# Mutating a minibinder against an Agromyces ABM domain protein

The target was the ABM domain-containing protein from Agromyces sp. Soil535.

Target sequence: MGVVMTQPFILVASYPVKPNKLDEIQDRCQSIAALVESNEPQLLAFHFYFDEAGGRLGVIQVHPDAASMERHMEVIAEHLATAWDWLDDEGGEQHWFGTPPDVLTHYAVEHGETVDAFAAHVAGFTRSQASLVG

Starting binder sequence: SDADLSPEERKAKADEMMEEFYRLLKEYRRLGGKDKALKKEIFAYALEIIRRFPEVAGEVAILLFFAVIGRR

Structure prediction before any mutation:
Amino acid sequence: MGVVMTQPFILVASYPVKPNKLDEIQDRCQSIAALVESNEPQLLAFHFYFDEAGGRLGVIQVHPDAASMERHMEVIAEHLATAWDWLDDEGGEQHWFGTPPDVLTHYAVEHGETVDAFAAHVAGFTRSQASLVG
Amino acid sequence: SDADLSPEERKAKADEMMEEFYRLLKEYRRLGGKDKALKKEIFAYALEIIRRFPEVAGEVAILLFFAVIGRR
């Protein structure tokens, strides 16, 4: 056992965009992405996608671990309060991959809820970008 | 003001507000996650905690995201 393997923690979420806010998507997503890039050097990937036919914004986040997710939430905390100015949270979906942060586990136990997470990693890899030079 | 609080007083106030935040989340979920006035109150309270006690901002934000945002 010579190698410690860090399993990524991944969030996939999507939300309808309010029909009268479609022209705001680019600026709002760019602002959030710039903030995240500047403040979260450990984050492996962060992307917004838009399904034009369905009117849904998707986000995928690949974190090295659950602690990175907690840091991410700290970075964007103020933006969450305004997210529902342009997103509809009642049609939202969230899919969690990895062991949930302790704060969620404690909350779920206290409230008799389940964290919908694929907690047991089975197999996979994250490719290094070291070969970009060349 | 928060600037006049000792470290112990600051922690006690943060703990008090976090306890209230958890109570609001519990009530929101008990009501089926559909009470829009309570949701607005929870967001306002969460922002106040984040502003006053940035050391717990991550905990507040992740709970808000999980328990309120995108849940039915």

All structures and binding outcomes described here were predicted by computation, and none was measured.

## Round 1: V68N

With V68N, the binder ranked far worse than the starting design, which remained the running best. Binder Val68, in helix 3, had only grazed target Asp89, yet the mutant could not be placed reliably. So slight a contact did not explain the drop, although asparagine's poor fit in helices may have contributed.

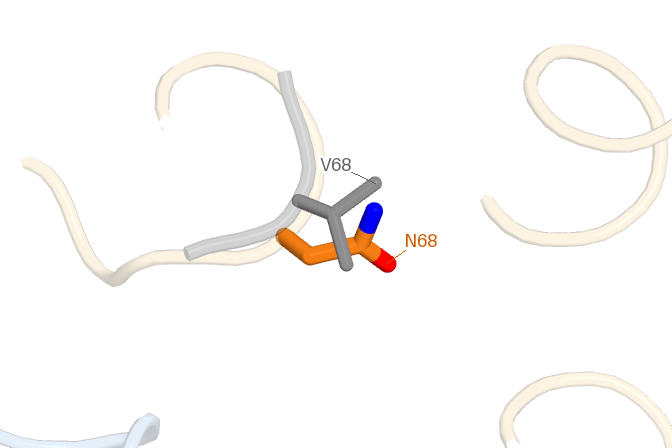
V68N, with no target residue near enough to draw; close-ups show old side chains in gray, new ones in orange and target residues in blue. The close-ups each come from a single predicted structure, whose polar contacts are dashed; only those that persist from model to model count as bonds in the text.

## Round 2: F66E

F66E made the design far less likely to bind, by the model. Binder Phe66 had rested against target Trp96, Leu104, Tyr107 and Val115, and with glutamate no dependable complex emerged. Burying a charge in this hydrophobic patch was probably too costly.

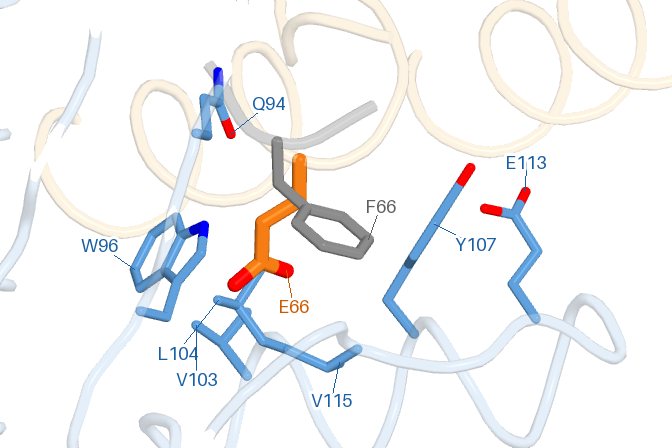
F66E overlaid on the earlier pose, near target Trp96, Leu104, Tyr107 and Val115.

## Round 3: I69E

After I69E, the modelled interaction got much weaker. Binder Ile69 had packed against target Tyr15, Leu80 and Trp84 while its backbone hydrogen-bonded to target Gln94. The mutant's position was uncertain, plausibly because these largely nonpolar neighbours could not compensate a carboxylate for leaving water.

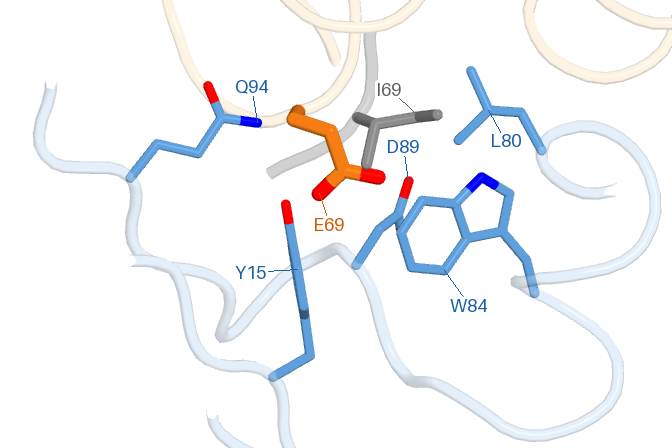
I69E superimposed on the earlier pose, with target Tyr15, Leu80, Trp84 and Gln94.

## Round 4: F66W

F66W ranked about the same as the running best and was not kept. Binder Trp66 retained the phenylalanine's partners and also reached target Glu113, while binder Phe65 picked up target Met69. The patch seemed to accept a larger aromatic ring without rewarding it.

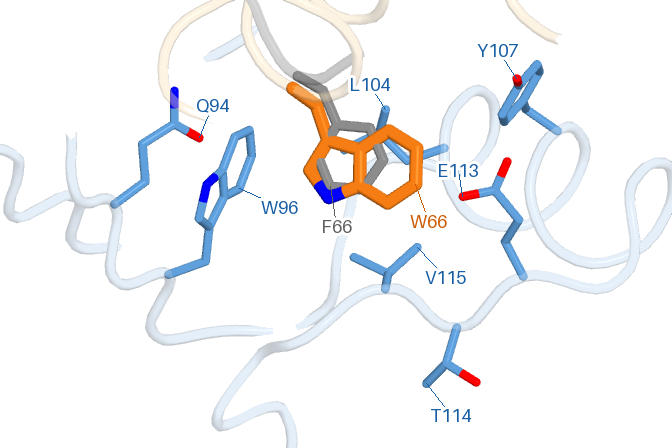
F66W among target Trp96, Leu104, Tyr107, Glu113 and Val115.

## Round 5: I50M, A61V and F65A

Together, I50M, A61V and F65A ranked far worse, with no convincing binding mode. Binder Ile50 and Ala61 had both touched target Ala77, and binder Phe65 had lain against target Leu11, Met73, Leu80, Gln94 and Trp96. Removing the ring may have left a cavity, but crowding from the other mutations was also possible.

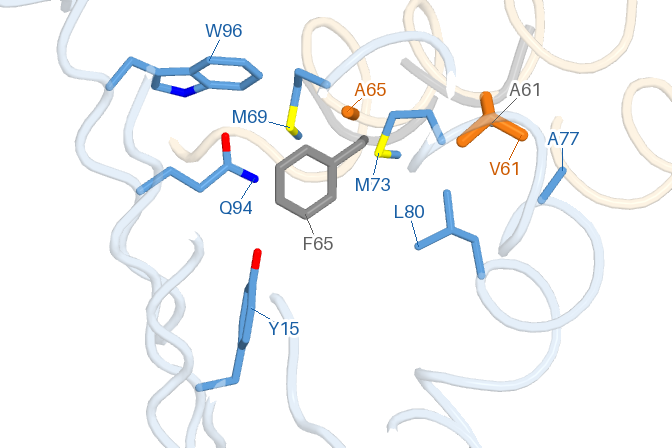
F65A and A61V overlaid on the earlier pose, near target Met73, Ala77, Leu80 and Trp96.

## Round 6: R29K, A61F and F66L

By the model, a binder carrying R29K, A61F and F66L was much less likely to bind. Binder Arg29 had formed a salt bridge with target Glu113, and binder Ala61 had sat against target Met73 and Ala77. The mutant lacked a reliable placement. A ring may have been too bulky at binder position 61, though the changes at 29 and 66 could also have mattered.

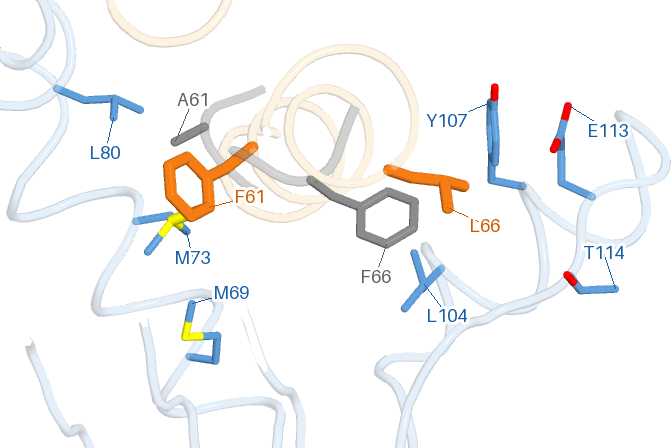
F66L and A61F with target Met73, Leu80, Leu104 and Tyr107.

## Round 7: A37E, L47V and F65L

The combination of A37E, L47V and F65L ranked better and became the running best. Binder residue 37 had no consistent target contact before or after. Binder Leu47 had packed against target Ala81, whereas valine only brushed it and Thr82. Binder Leu65 kept target Met73, Leu80, Gln94 and Trp96 as neighbours, but lost Leu11 and, in this structure, the backbone hydrogen bond to Gln94. Leucine apparently filled the site adequately, but the gain could not be assigned to one mutation.

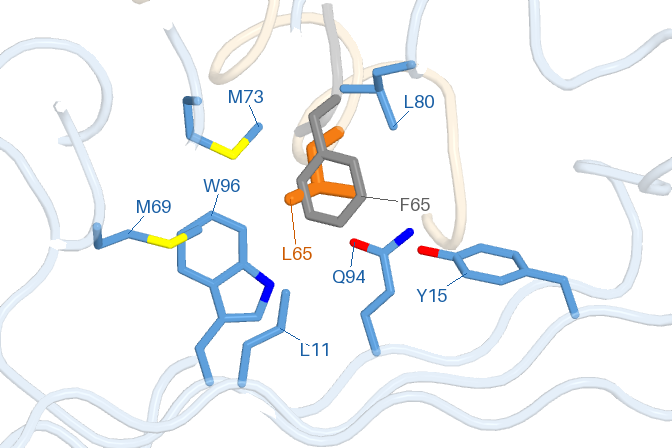
F65L beside target Leu11, Met73, Leu80, Gln94 and Trp96.

## Round 8: E27R, K39E and I62F

E27R, K39E and I62F greatly weakened the modelled interaction and left the complex poorly defined. Binder Glu27 had had no regular target partner, but binder Lys39 had formed salt bridges with target Asp89 and Glu90. Binder Ile62 had nestled among target Met73, Pro101, Val103 and Leu104. Charge repulsion at 39 and crowding at 62 were both plausible causes.

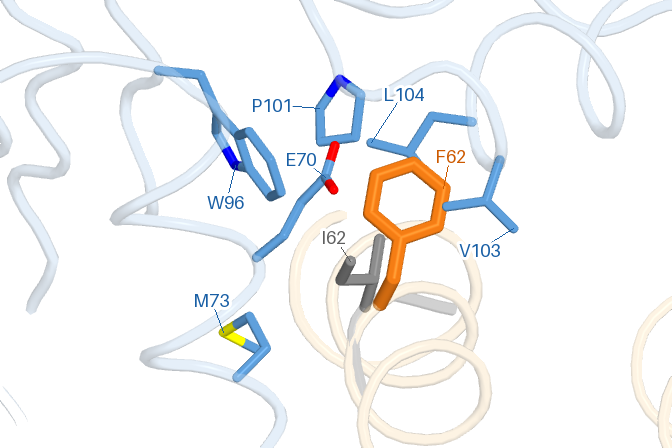
I62F superimposed on the earlier pose, with target Met73, Pro101, Val103 and Leu104.

## Round 9: E59R, L64K and F66M

With E59R, L64K and F66M, the design ranked far worse and had no trustworthy pose. Binder Glu59 had touched target Val103, and binder Leu64 had touched target Ala81. Adding charge at that nonpolar Leu64 contact may have hurt, as may removing the binder's Phe66 ring, but the effects could not be separated.

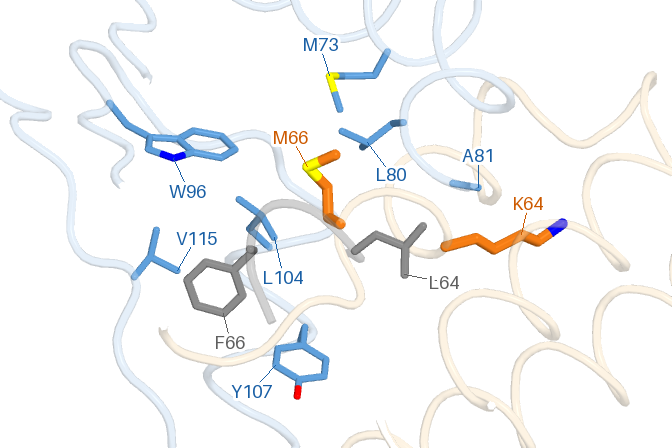
F66M and L64K overlaid on the earlier pose, near target Leu80, Ala81, Leu104 and Tyr107.

## Round 10: F43P

F43P strengthened the modelled interaction and was carried forward. In helix 2, binder Phe43 had contacted target Ala81 and Trp84, and proline kept only Trp84. Binder Tyr28 and Lys39 now also met that tryptophan, and binder Lys34 gained a salt bridge to target Glu90. Meanwhile, binder Ile69 lost target Trp84 and its hydrogen bond to Gln94, and binder Arg71 lost its salt bridge to target Glu113. Proline often disrupts helices, but here it may have allowed a useful repacking around the tryptophan.

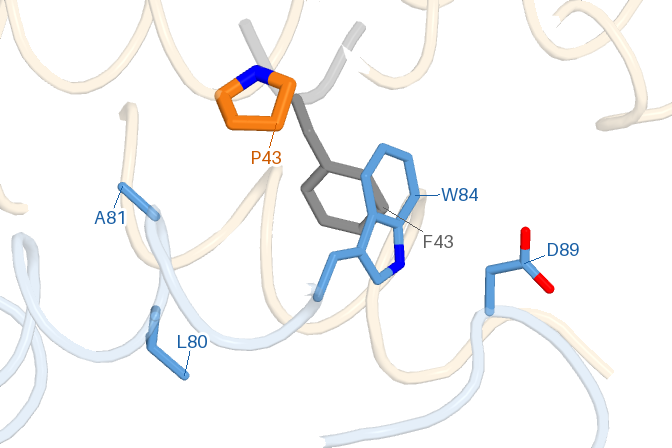
F43P with target Leu80, Ala81, Trp84 and Asp89.

## Round 11: P43T

P43T ranked far worse, so proline stayed. Binder Thr43 still touched target Trp84 and added a hydrogen bond to it, and binder Ile69 regained that neighbour. However, binder Tyr28, Lys34 and Ile50 lost their respective contacts with target Trp84, Glu90 and Glu78. This suggested that proline's value lay in arranging the surrounding residues.

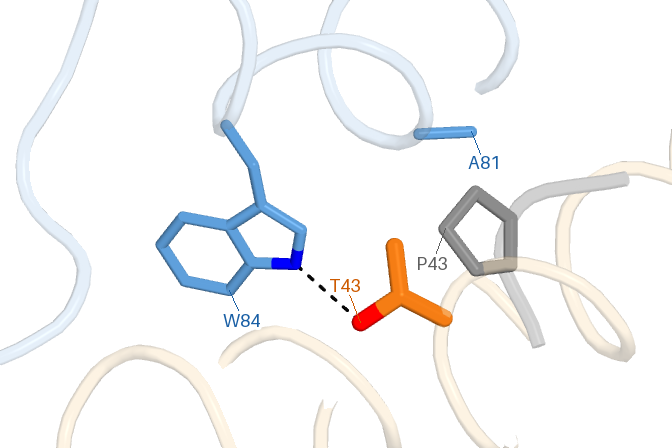
P43T next to target Ala81 and Trp84.

## Round 12: P43I, L64V and F66L

P43I, L64V and F66L made binding far less likely, by the model, and no clear arrangement was found. Binder Pro43 had met target Trp84, binder Leu64 had covered target Leu80 and Ala81, and binder Phe66 had filled the patch around target Tyr107. Losing the proline, shrinking the two hydrophobic side chains, or both could have been responsible.

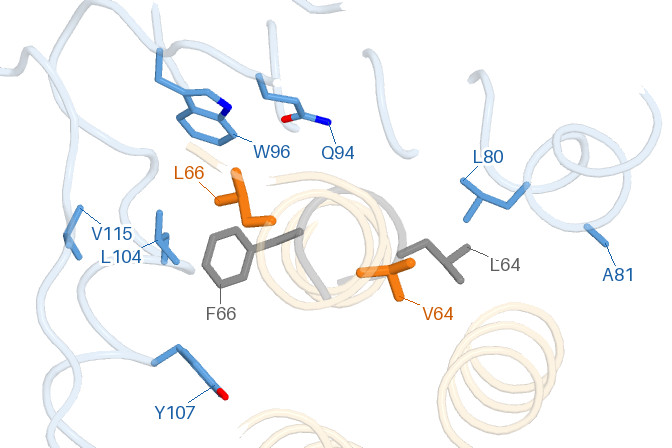
F66L and L64V with target Leu80, Ala81, Leu104 and Tyr107.

## Round 13: L64M, F66L and A67Y

The mutant with L64M, F66L and A67Y ranked worse. Binder Met64 kept target Ala81 but lost Leu80, and binder Leu66 no longer reached target Glu113 or Val115. Binder Ala67 had touched target Tyr107, whereas the tyrosine replacing it found no lasting partner. Binder Glu59 and Ile62 gained contacts with target Tyr107, apparently too little to offset the sparser packing.

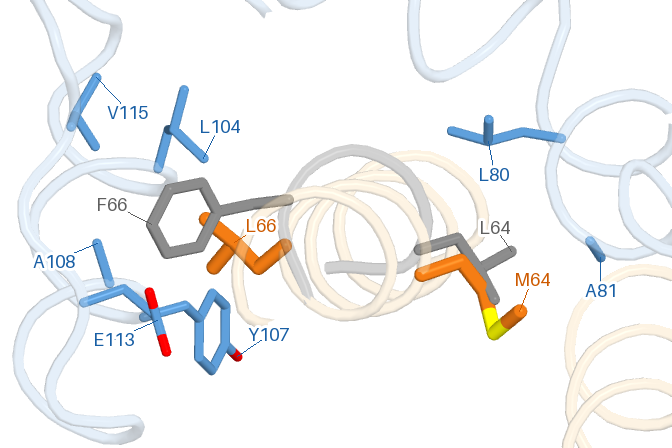
F66L and L64M near target Leu80, Ala81, Tyr107 and Val115.

## Round 14: I62V, F66M and G70V

Under I62V, F66M and G70V, the modelled interaction got much weaker. Binder Val62 exchanged target Pro101 for Tyr107, and binder Met66 retained only target Ala108 and Glu113. Binder Gly70 had skimmed target Tyr15, Gly92 and Gln94, while valine met Glu113 instead. Binder Leu65 also lost the backbone hydrogen bond to target Gln94 that it made in the running best. Together, the mutations seemed to have shifted helix 3.

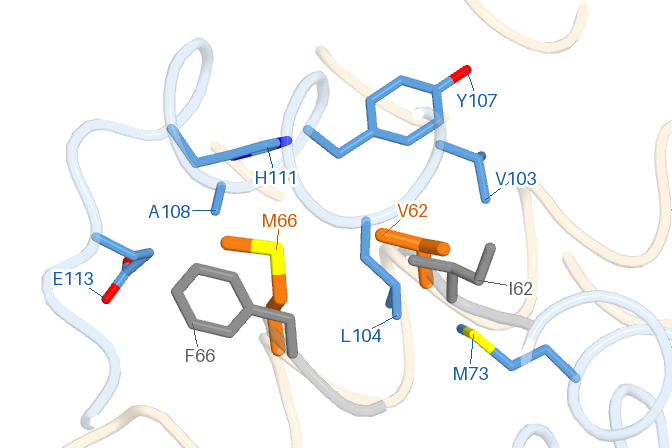
F66M and I62V with target Met73, Leu104, Tyr107, Ala108 and Glu113.

## Round 15: L64D

L64D ranked far worse, and the binder could not be positioned with confidence. Binder Leu64 had shielded target Leu80 and Ala81. Aspartate, which is short, charged and a poor helix former, was probably unsuited to that nonpolar surface.

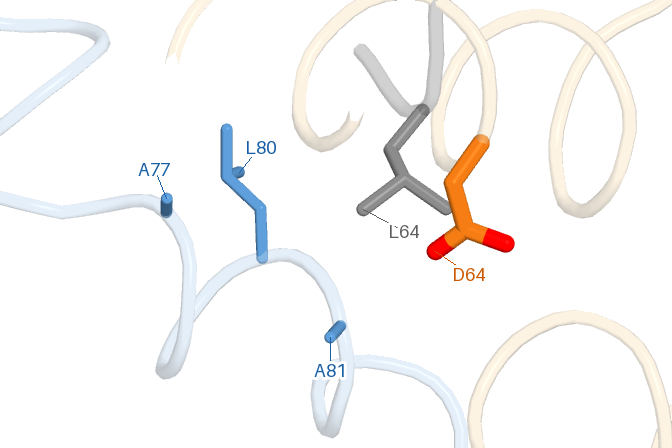
L64D overlaid on the earlier pose, beside target Ala77, Leu80 and Ala81.

## Round 16: K39G, I69L and R72E

With K39G, I69L and R72E, the model found binding much less likely and gave no reliable complex. Binder Lys39 had touched target Trp84 and paired with Asp89, and binder Ile69 had contacted target Tyr15, Leu80 and Ala83. Binder Arg72 had shared a backbone hydrogen bond with target Gly91. Glycine could not supply the salt bridge and may have loosened helix 2, but it was not tested alone.

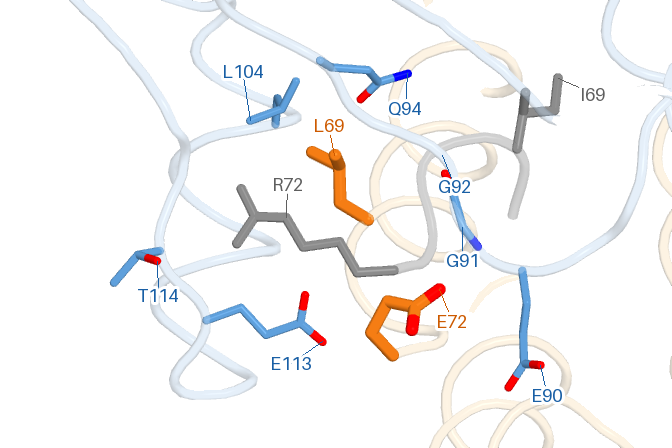
I69L and R72E superimposed on the earlier pose, near target Glu90, Gly91, Gln94 and Glu113.

## Round 17: I69W

I69W ranked better and became the running best. Binder Trp69 kept target Tyr15, Leu80 and Ala83, extended to Trp84, Leu87, Asp88 and Asp89, and restored the backbone hydrogen bond to Gln94. Binder Tyr28 gained a hydrogen bond to target Asp89, binder Val68 packed against that aspartate, and binder Ile42 reached target Trp84. Some contacts with target Glu78 and Gly91 were lost. The broad indole ring probably filled space that isoleucine had left open.

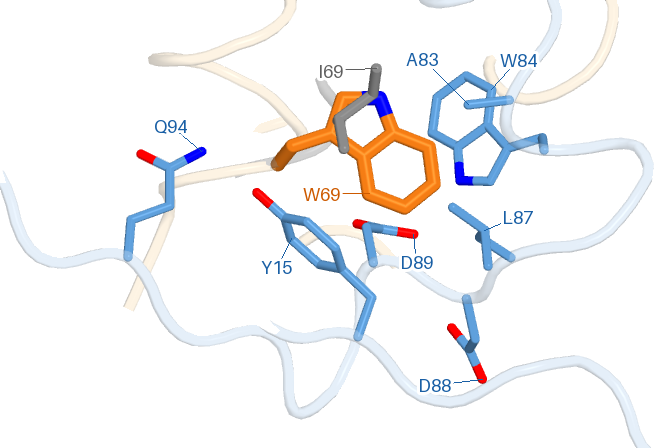
I69W among target Tyr15, Ala83, Trp84, Leu87, Asp89 and Gln94.

## The design with A37E, F43P, L47V, F65L and I69W

The best design overall combined the mutations from rounds 7, 10 and 17. It ranked far better than the start, and its interface was predicted with confidence.

Final binder sequence: SDADLSPEERKAKADEMMEEFYRLLKEYRRLGGKDKELKKEIPAYAVEIIRRFPEVAGEVAILLLFAVWGRR

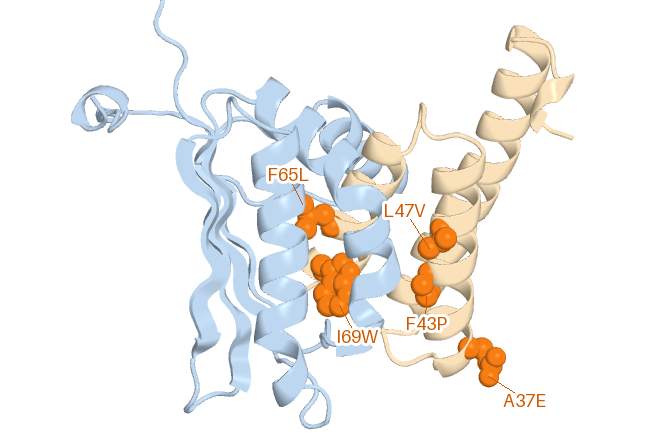
The whole final complex, with the target in pale blue, the binder in pale orange and side chains that differ from the start as orange spheres.

## What the target wanted from a binder

The predictions favored a hydrophobic face on binder helix 3. Tryptophan did best at position 69, beside target Tyr15 and Trp84. Position 66 suited phenylalanine or tryptophan against target Leu104 and Tyr107; every design with leucine or methionine there ranked lower, though all carried other mutations. Position 65 accepted leucine or phenylalanine against target Met73, Leu80 and Trp96. Binder Ile62, Leu64 and Val68 completed the face, with small residues at 61, 67 and 70 that were enlarged only in unsuccessful combinations.

Around this core, the preferred design placed binder Pro43 against target Trp84. Its Arg29, Lys34, Lys39, Arg51 and Arg71 paired with the target's acidic residues, although these salt bridges were never tested singly. The predictions argued most directly against acidic side chains at binder positions 64, 66 and 69, asparagine at 68, and threonine in place of Pro43.